# Substitutions in a minibinder against a Micrococcaceae ATPase

The target is an ATPase from Micrococcaceae.

Target sequence: MDTGKQDAIEATIDIDATAEAVWKLVSEPGWFINGGAITTHRIETNGAFSTVHDAIYGTFEFETVTLDAPRYAAFRSLGGDEWDDPIPNTLVEFWVEDTHSGAIRLRVAESGFAAFSEEDHARVINTNTQAWDAEMLAAQRHLSGK

Starting binder sequence: SLSLQEEIERIIRAYAKYTKLPGEAIVRQAIEEILRVAREKGYSRDEVAEGVRRAAAKLRESKKPRIRWLAENVEKELLARLAQ

In silico complex, binder last:
């Protein structure tokens, strides 16, 4: 119990869709790289590693850690060393869960933020919390009725 | 002791580095921080306009698409705001 910094962000949403439809979205590396609306990416995969090309935001690299269809997916978001300061990796996890209503509950957790510099930590927590909330809504809008 | 141009470059790089915010929101947040810093240090509207032009010109040479994209949009929107 010696950490003074938040390490994880979590978000959840209920989606009127099948588990298979939700899984098809969240099992794609980098599906959440967008401006708040689901978009198509060019993805190059080599083994567990995927390079995701977004027309606006550029290139992102992920390592697929676990694909346990249709319930759980985990990706390591690779920070890389192309920036002036190295960016720490984070782990992004998705759970696809049944609910009593028949809707699907999508949960996300991103973790590893305790490794970020003191200068970056609060900004990253704030921006990524807002981003995950937006992406959960984007997934819901995209998938509803499917 | 950074120049205004250097402060604007730092702010744009910081927001481009980690963000997943919708594009409009990130541009707005970067502009708000630029204006806050400029106000704290007493820069005029003309100085801010020139600083963002210089910062964006330099950042257009970046190898990182997110930095180029954010610099371009911050310059465009901030200059438009300053012209009103």
């Amino acid at each position: 119990m010696d950490t003074g910094k938040q390490d994880a962000i979590e978000a959840t949403i209920d989606i009127d869709a099948t588990a298979e439809a939700v899984w098809k979205l969240v099992s794609e590396p980098g599906w959440f790289i967008n401006g708040g609306a689901i978009t198509t990416h060019r993805i190059e995969t080599n083994g567990a590693f995927s390079t995701v090309h977004d027309a606006i935001y550029g290139t992102f690299e992920f390592e697929t850690v676990t694909l346990d269809a249709p319930r759980y997916a985990a990706f390591r978001s690779l920070g890389g060393d192309e920036w002036d300061d190295p960016i720490p990796n984070t782990l992004v996890e998705f759970w696809v869960e049944d609910t009593h209503s028949g809707a699907i509950r999508l949960r996300v957790a991103e973790s590893g933020f305790a490794a970020f510099s003191e200068e970056d930590h609060a900004r990253v927590i704030n921006t990524n919390t807002q981003a995950w909330d937006a992406e959960m809504l984007a997934a819901q809008r995209h998938l509803s009725g499917k | 002791s950074l120049s205004l141009q250097e402060e604007i470059e730092r702010i744009i790089r910081a927001y481009a580095k980690y963000t997943k915010l919708p594009g409009e929101a990130i541009v707005r947040q970067a502009i708000e921080e630029i204006l806050r810093v400029a106000r704290e240090k007493g820069y005029s509207r003309d100085e801010v306009a020139e600083g963002v032009r210089r910062a964006a010109a330099k950042l257009r040479e970046s190898k990182k698409p997110r930095i180029r994209w954010l610099a371009e949009n911050v310059e465009k929107e901030l200059l438009a705001r300053l012209a009103q």

All structures and binding changes here come from a computational model of the interface, and none is measured.

## 1. R66W

Q: Is the R66W variant predicted to be affinity-enhancing, affinity-reducing or neutral?

A: Affinity-reducing, so the starting binder remains the reference, the best design so far. In binder helix 4, R66 lies against target Y57 and F60. Tryptophan keeps Y57, reaches target W83 and makes a backbone hydrogen bond with target I56, but leaves F60. A flexible, charged chain may fit here better than a rigid ring.

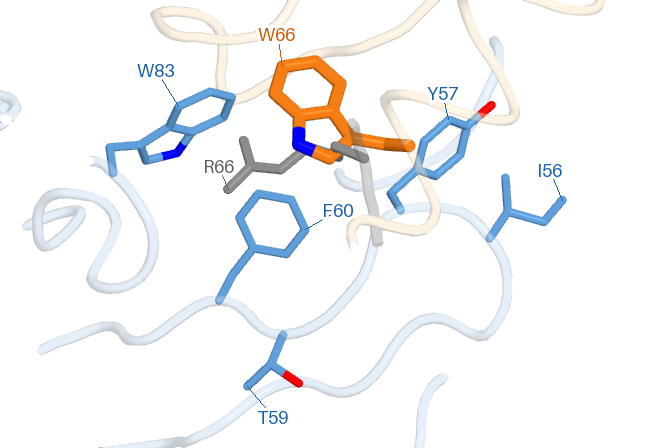
R66W beside target I56, Y57, T59, F60 and W83, with the old side chain gray, the new one orange and target residues blue. Only one of the repeated predictions is pictured each time, with dashes for its possible hydrogen bonds; the text goes by what most predictions agree on, which may be fewer bonds.

## 2. P65Y

Q: Does P65Y reduce the binder's predicted affinity?

A: Yes, sharply, and it is dropped. P65, in helix 4, rests against target G58. With tyrosine, the binder cannot be placed reliably. Glycine allows a close approach, which may leave too little room for a large ring.

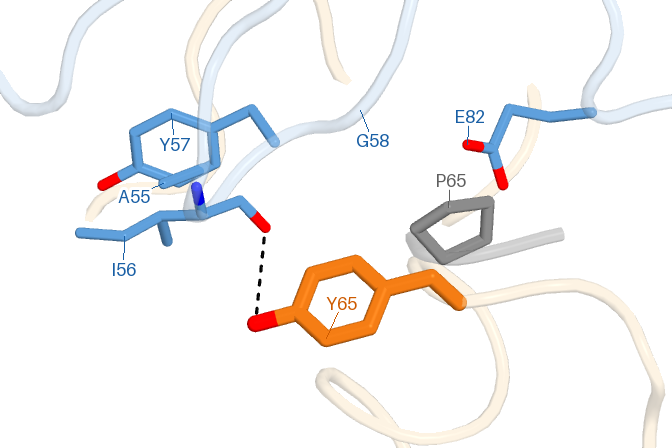
P65Y near target A55, I56, Y57, G58 and E82.

## 3. K64Y

Q: Could K64Y weaken the interaction with the target?

A: Unlikely; predicted binding stays similar, and the reference stands. Loop residue K64 forms a salt bridge with target E82, hydrogen-bonds to its backbone and touches target W83. Tyrosine trades the salt bridge for packing against E82 and keeps the rest. New contacts, from binder A14 and E33 to target R123 and from binder R66 to W83, may help compensate.

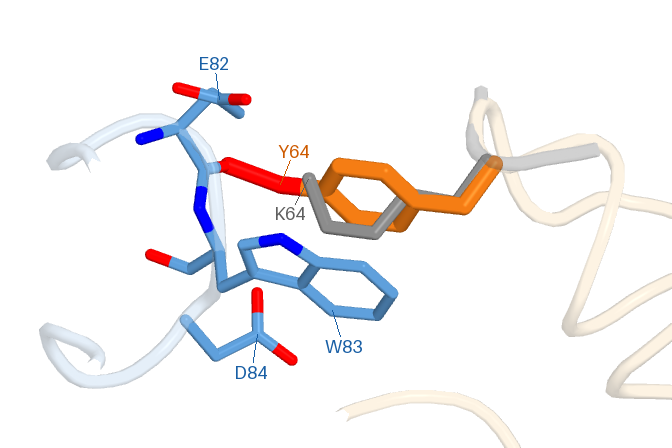
K64Y with target E82, W83 and D84.

## 4. I67E

Q: Suppose I67E were present. Would the design become a poorer binder?

A: No, it is predicted to be about as good as before. I67, in helix 4, leans on target W83, whereas glutamate finds no lasting partner. That hydrophobic contact appears to contribute little. The reference keeps I67.

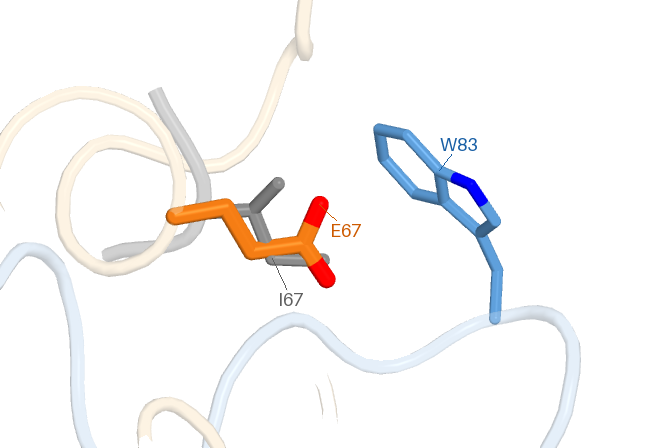
I67E beside target W83.

## 5. G23N

Q: How does the model classify G23N: affinity-enhancing, affinity-reducing or neutral?

A: Strongly affinity-reducing, so glycine stays. G23 sits in a binder loop and just grazes target G35. The asparagine variant has no dependable bound arrangement to inspect. The loop may need glycine's small size or its unusual backbone freedom.

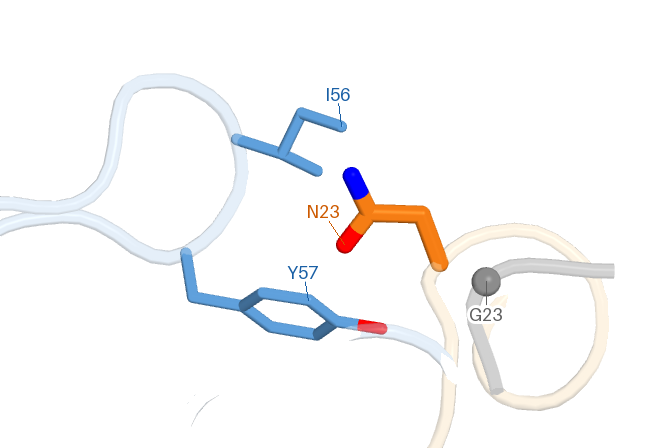
G23N near target I56 and Y57.

## 6. Y18R

Q: Does Y18R lower affinity for the target?

A: Yes, predicted affinity falls steeply, and the reference is unchanged. Y18, in helix 1, nestles among target I87, F116, D120 and V124 and hydrogen-bonds to D120. With arginine, the binder's placement becomes uncertain. This largely hydrophobic patch probably accommodates a charge poorly, even with acidic D120 nearby.

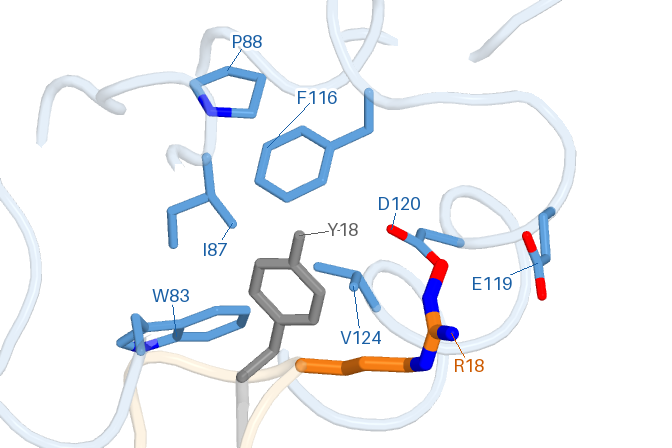
Y18R among target residues including I87, F116, D120 and V124.

## 7. P22M

Q: Could P22M weaken the interaction?

A: Unlikely; it is predicted to strengthen it greatly, and this variant becomes the reference. Loop residue P22 only brushes target G35 and Y57, while methionine settles against Y57. Binder A14 also meets target R123, and binder K20 reaches target F60 and hydrogen-bonds to the backbone of target L78. The gain may come from methionine's flexible, nonpolar chain suiting the aromatic ring, from a loop freed of proline's constraint, or both.

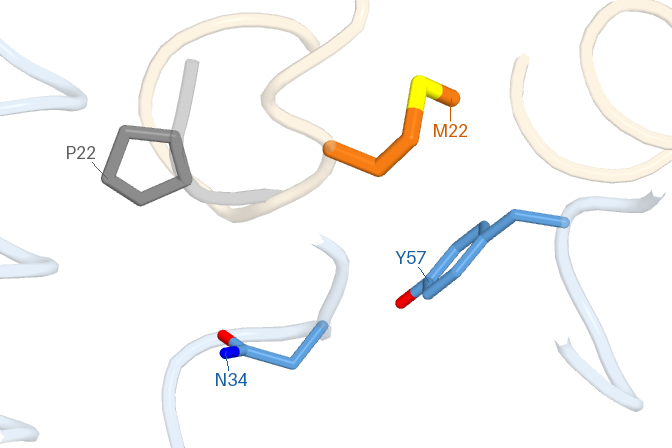
P22M near target N34 and Y57, with the old binder laid onto the new pose.

## 8. R28H

Q: Suppose the binder carried R28H. Would it bind more poorly?

A: No, about as well as before in the model. R28, in helix 2, hydrogen-bonds to target Q130, and histidine makes no consistent contact. The bond seems dispensable, perhaps because water can replace it. R28 is retained.

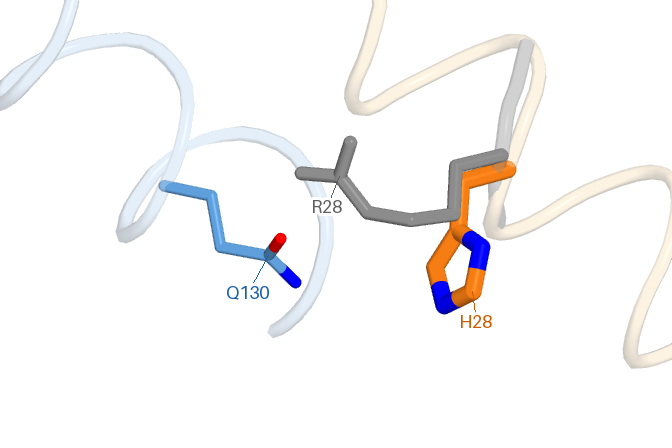
R28H beside target Q130.

## 9. P65V

Q: Is P65V expected to enhance affinity, reduce it or be neutral?

A: It is expected to reduce it, so proline stays. In the current reference, P65 touches target Y57 and G58. Valine holds only Y57, and binder A25 loses contact with target Q130. Together with P65Y, this suggests that proline's compact ring, or its shaping of the start of helix 4, suits this spot.

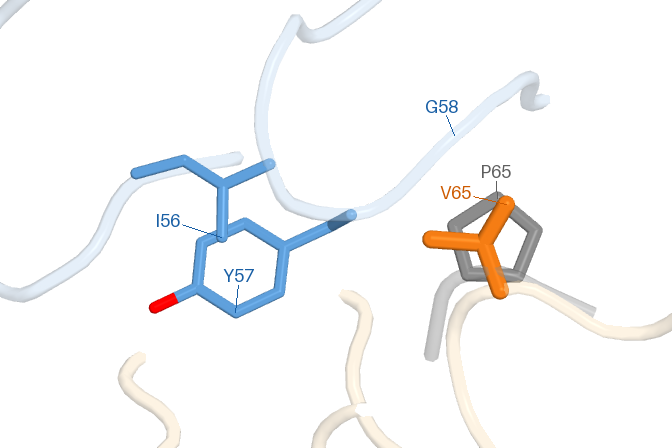
P65V with target I56, Y57 and G58.

## 10. T19N

Q: Does T19N reduce the binder's affinity?

A: No, predicted affinity stays about where it is. Loop residue T19 lies against target T127. Asparagine adds a hydrogen bond to it and touches target V124, while binder Q29 also meets T127. These additions bring no clear benefit, possibly because the amide must shed water to make them. T19 remains.

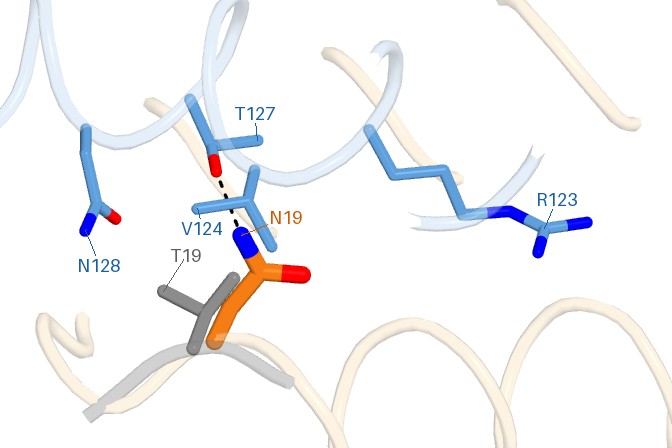
T19N near target R123, V124, T127 and N128.

## 11. Y18L

Q: Could Y18L loosen the binder's hold on the target?

A: Unlikely; the predicted hold is stronger, and Y18L joins P22M in the reference. Leucine gives up tyrosine's hydrogen bond to target D120, but still fits against target I87, F116 and D120 and adds R123. Binder K20 gains contact with target F62 and S77, and binder Q29 with target T127. Alongside Y18R, this suggests that nonpolar fit matters more here than a polar partner for D120.

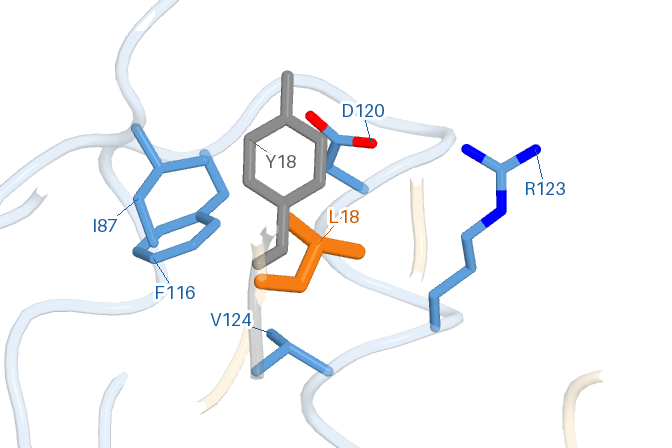
Y18L among target I87, F116, D120, R123 and V124.

## 12. I26T

Q: Suppose I26T were introduced. Would this be a poorer binder?

A: No, its computed binding is much the same, and I26 is kept. Both side chains reach from helix 2 to target T127, and threonine's similar branching may be enough to preserve the fit. Extra packing of binder K17 against target D85, and binder K20 against target I33, gives no net gain.

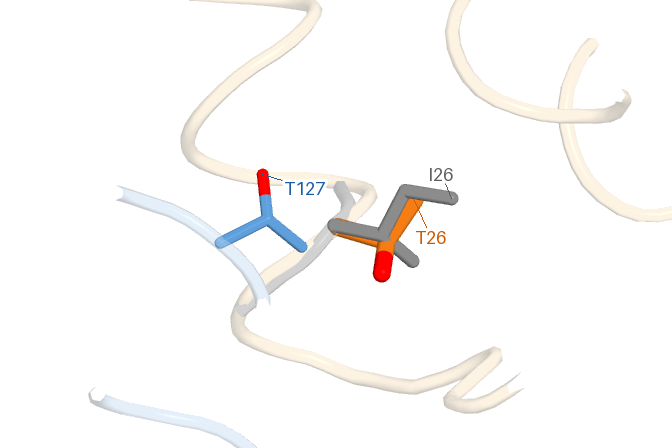
I26T beside target T127.

## 13. R10V

Q: Is R10V modelled as affinity-enhancing, affinity-reducing or neutral?

A: Roughly neutral, leaving the reference as it is. R10, in helix 1, forms a salt bridge with target E119 but also sits near positively charged target R123. Valine engages neither, so the lost attraction and the relieved repulsion may cancel.

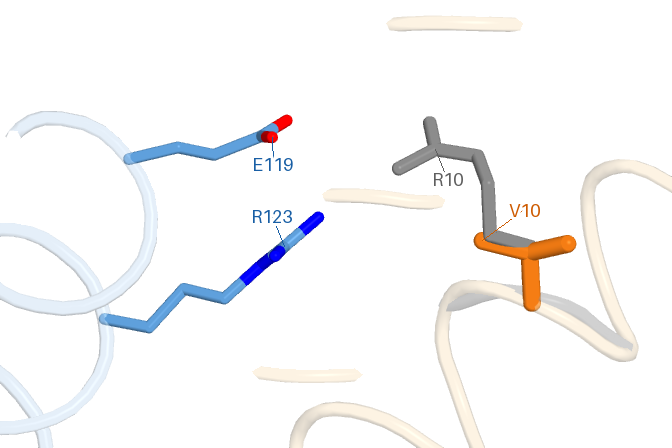
R10V with target E119 and R123.

## 14. R13L

Q: Does R13L cost the binder any affinity?

A: No, predicted affinity hardly moves, and R13 stays. This helix 1 arginine only skims target W83, and leucine has no persistent contact, which suggests a peripheral position. Elsewhere, binder R66 exchanges its packing against target Y57 for a backbone hydrogen bond to it.

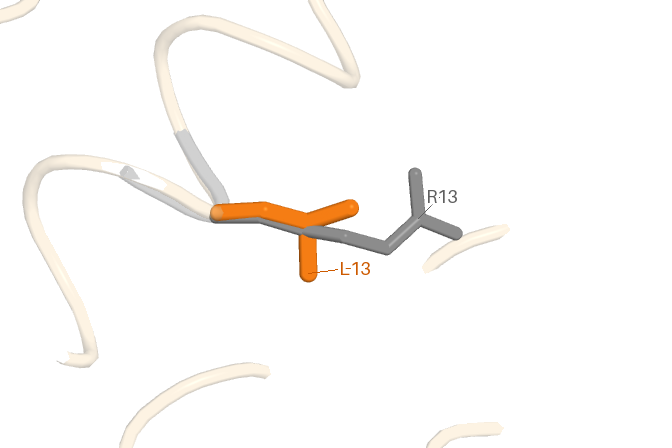
R13L, with no target residue close enough to be drawn.

## 15. Y15H

Q: Could Y15H weaken the interaction with the target?

A: Yes, it is predicted to weaken it, so Y15 is kept. Either ring extends from helix 1 to target R123, but the smaller, more polar histidine may be a poorer partner for arginine. Binder R66 also loses its hydrogen bond to the backbone of target T59, while binder Q29 gains one to target N126, so the cause need not be local.

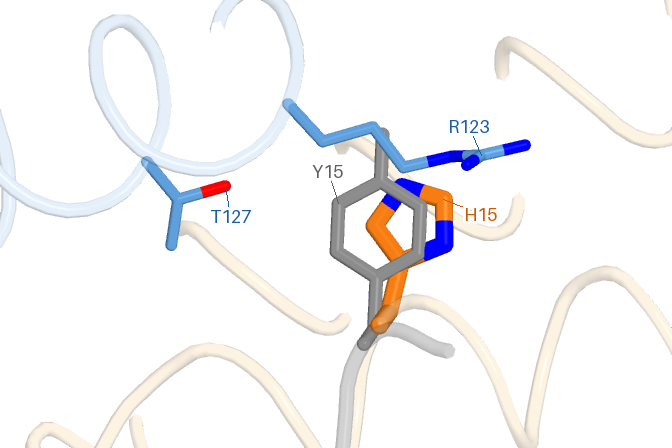
Y15H near target R123 and T127.

## 16. W69Y

Q: Suppose W69Y were present. Would binding suffer?

A: No, it is expected to be about as good. Tyrosine, like tryptophan, rests against target I56 and Y57 from helix 4, and binder R66 picks up contact with target W83. The smaller aromatic ring seems sufficient, though the reference keeps W69.

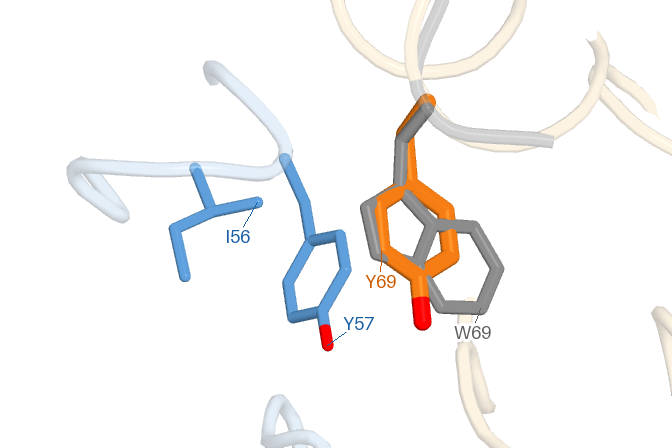
W69Y beside target I56 and Y57.

## 17. E33Q

Q: Is the E33Q variant predicted to be affinity-enhancing, affinity-reducing or neutral?

A: Affinity-reducing, and it is not adopted. E33, in helix 2, forms a salt bridge with target R123 while lying near acidic target E119. Glutamine removes that repulsion but offers R123 only a hydrogen bond. The charge pair appears to be worth more than the relief, even with binder R66 now touching target W83.

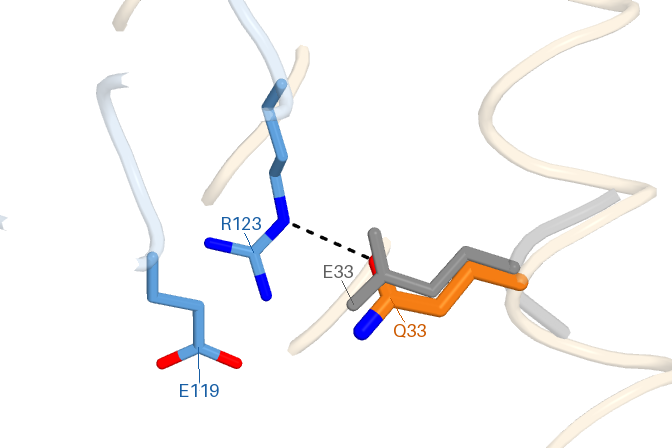
E33Q with target E119 and R123.

## What this target wants from a binder

The best design is P22M/Y18L. It is predicted to bind far better than the start, and its interface is modelled with confidence.

Final binder sequence: SLSLQEEIERIIRAYAKLTKLMGEAIVRQAIEEILRVAREKGYSRDEVAEGVRRAAAKLRESKKPRIRWLAENVEKELLARLAQ

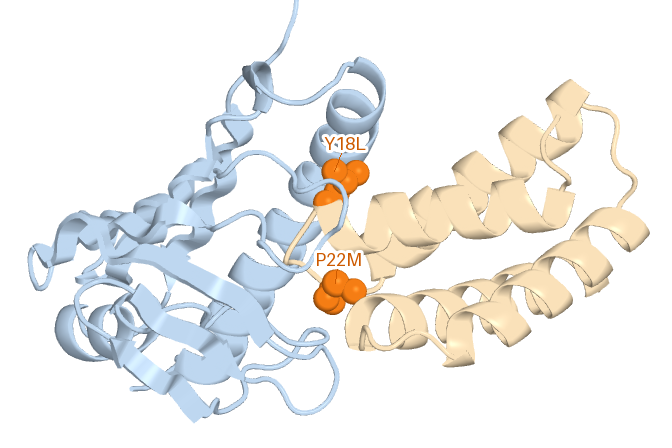
The whole final complex, with the target pale blue, the binder pale orange and the P22M/Y18L side chains as orange spheres.

The predictions favor nonpolar side chains at binder positions 18 and 22: leucine against the target's I87 and F116 patch, and methionine against target Y57. Around target R123, they prefer tyrosine to histidine at binder position 15, and a negative charge to a neutral amide at 33. They also favor keeping binder G23 and P65, where space or backbone shape seems limiting.

In the final model, binder K17 pairs with target D85, binder K20 lies against target F60, F62 and S77, and binder L21 sits among target F32, N128, A131 and W132. No variant tests how much these contribute.

Binder positions 10, 13, 19, 26, 28, 64, 67 and 69 tolerate the substitutions tried, so a gained or lost contact is by itself a poor guide to predicted affinity. The predictions argue most strongly against arginine at 18, asparagine at 23 and tyrosine at 65, and also against valine at 65 and tryptophan in place of R66.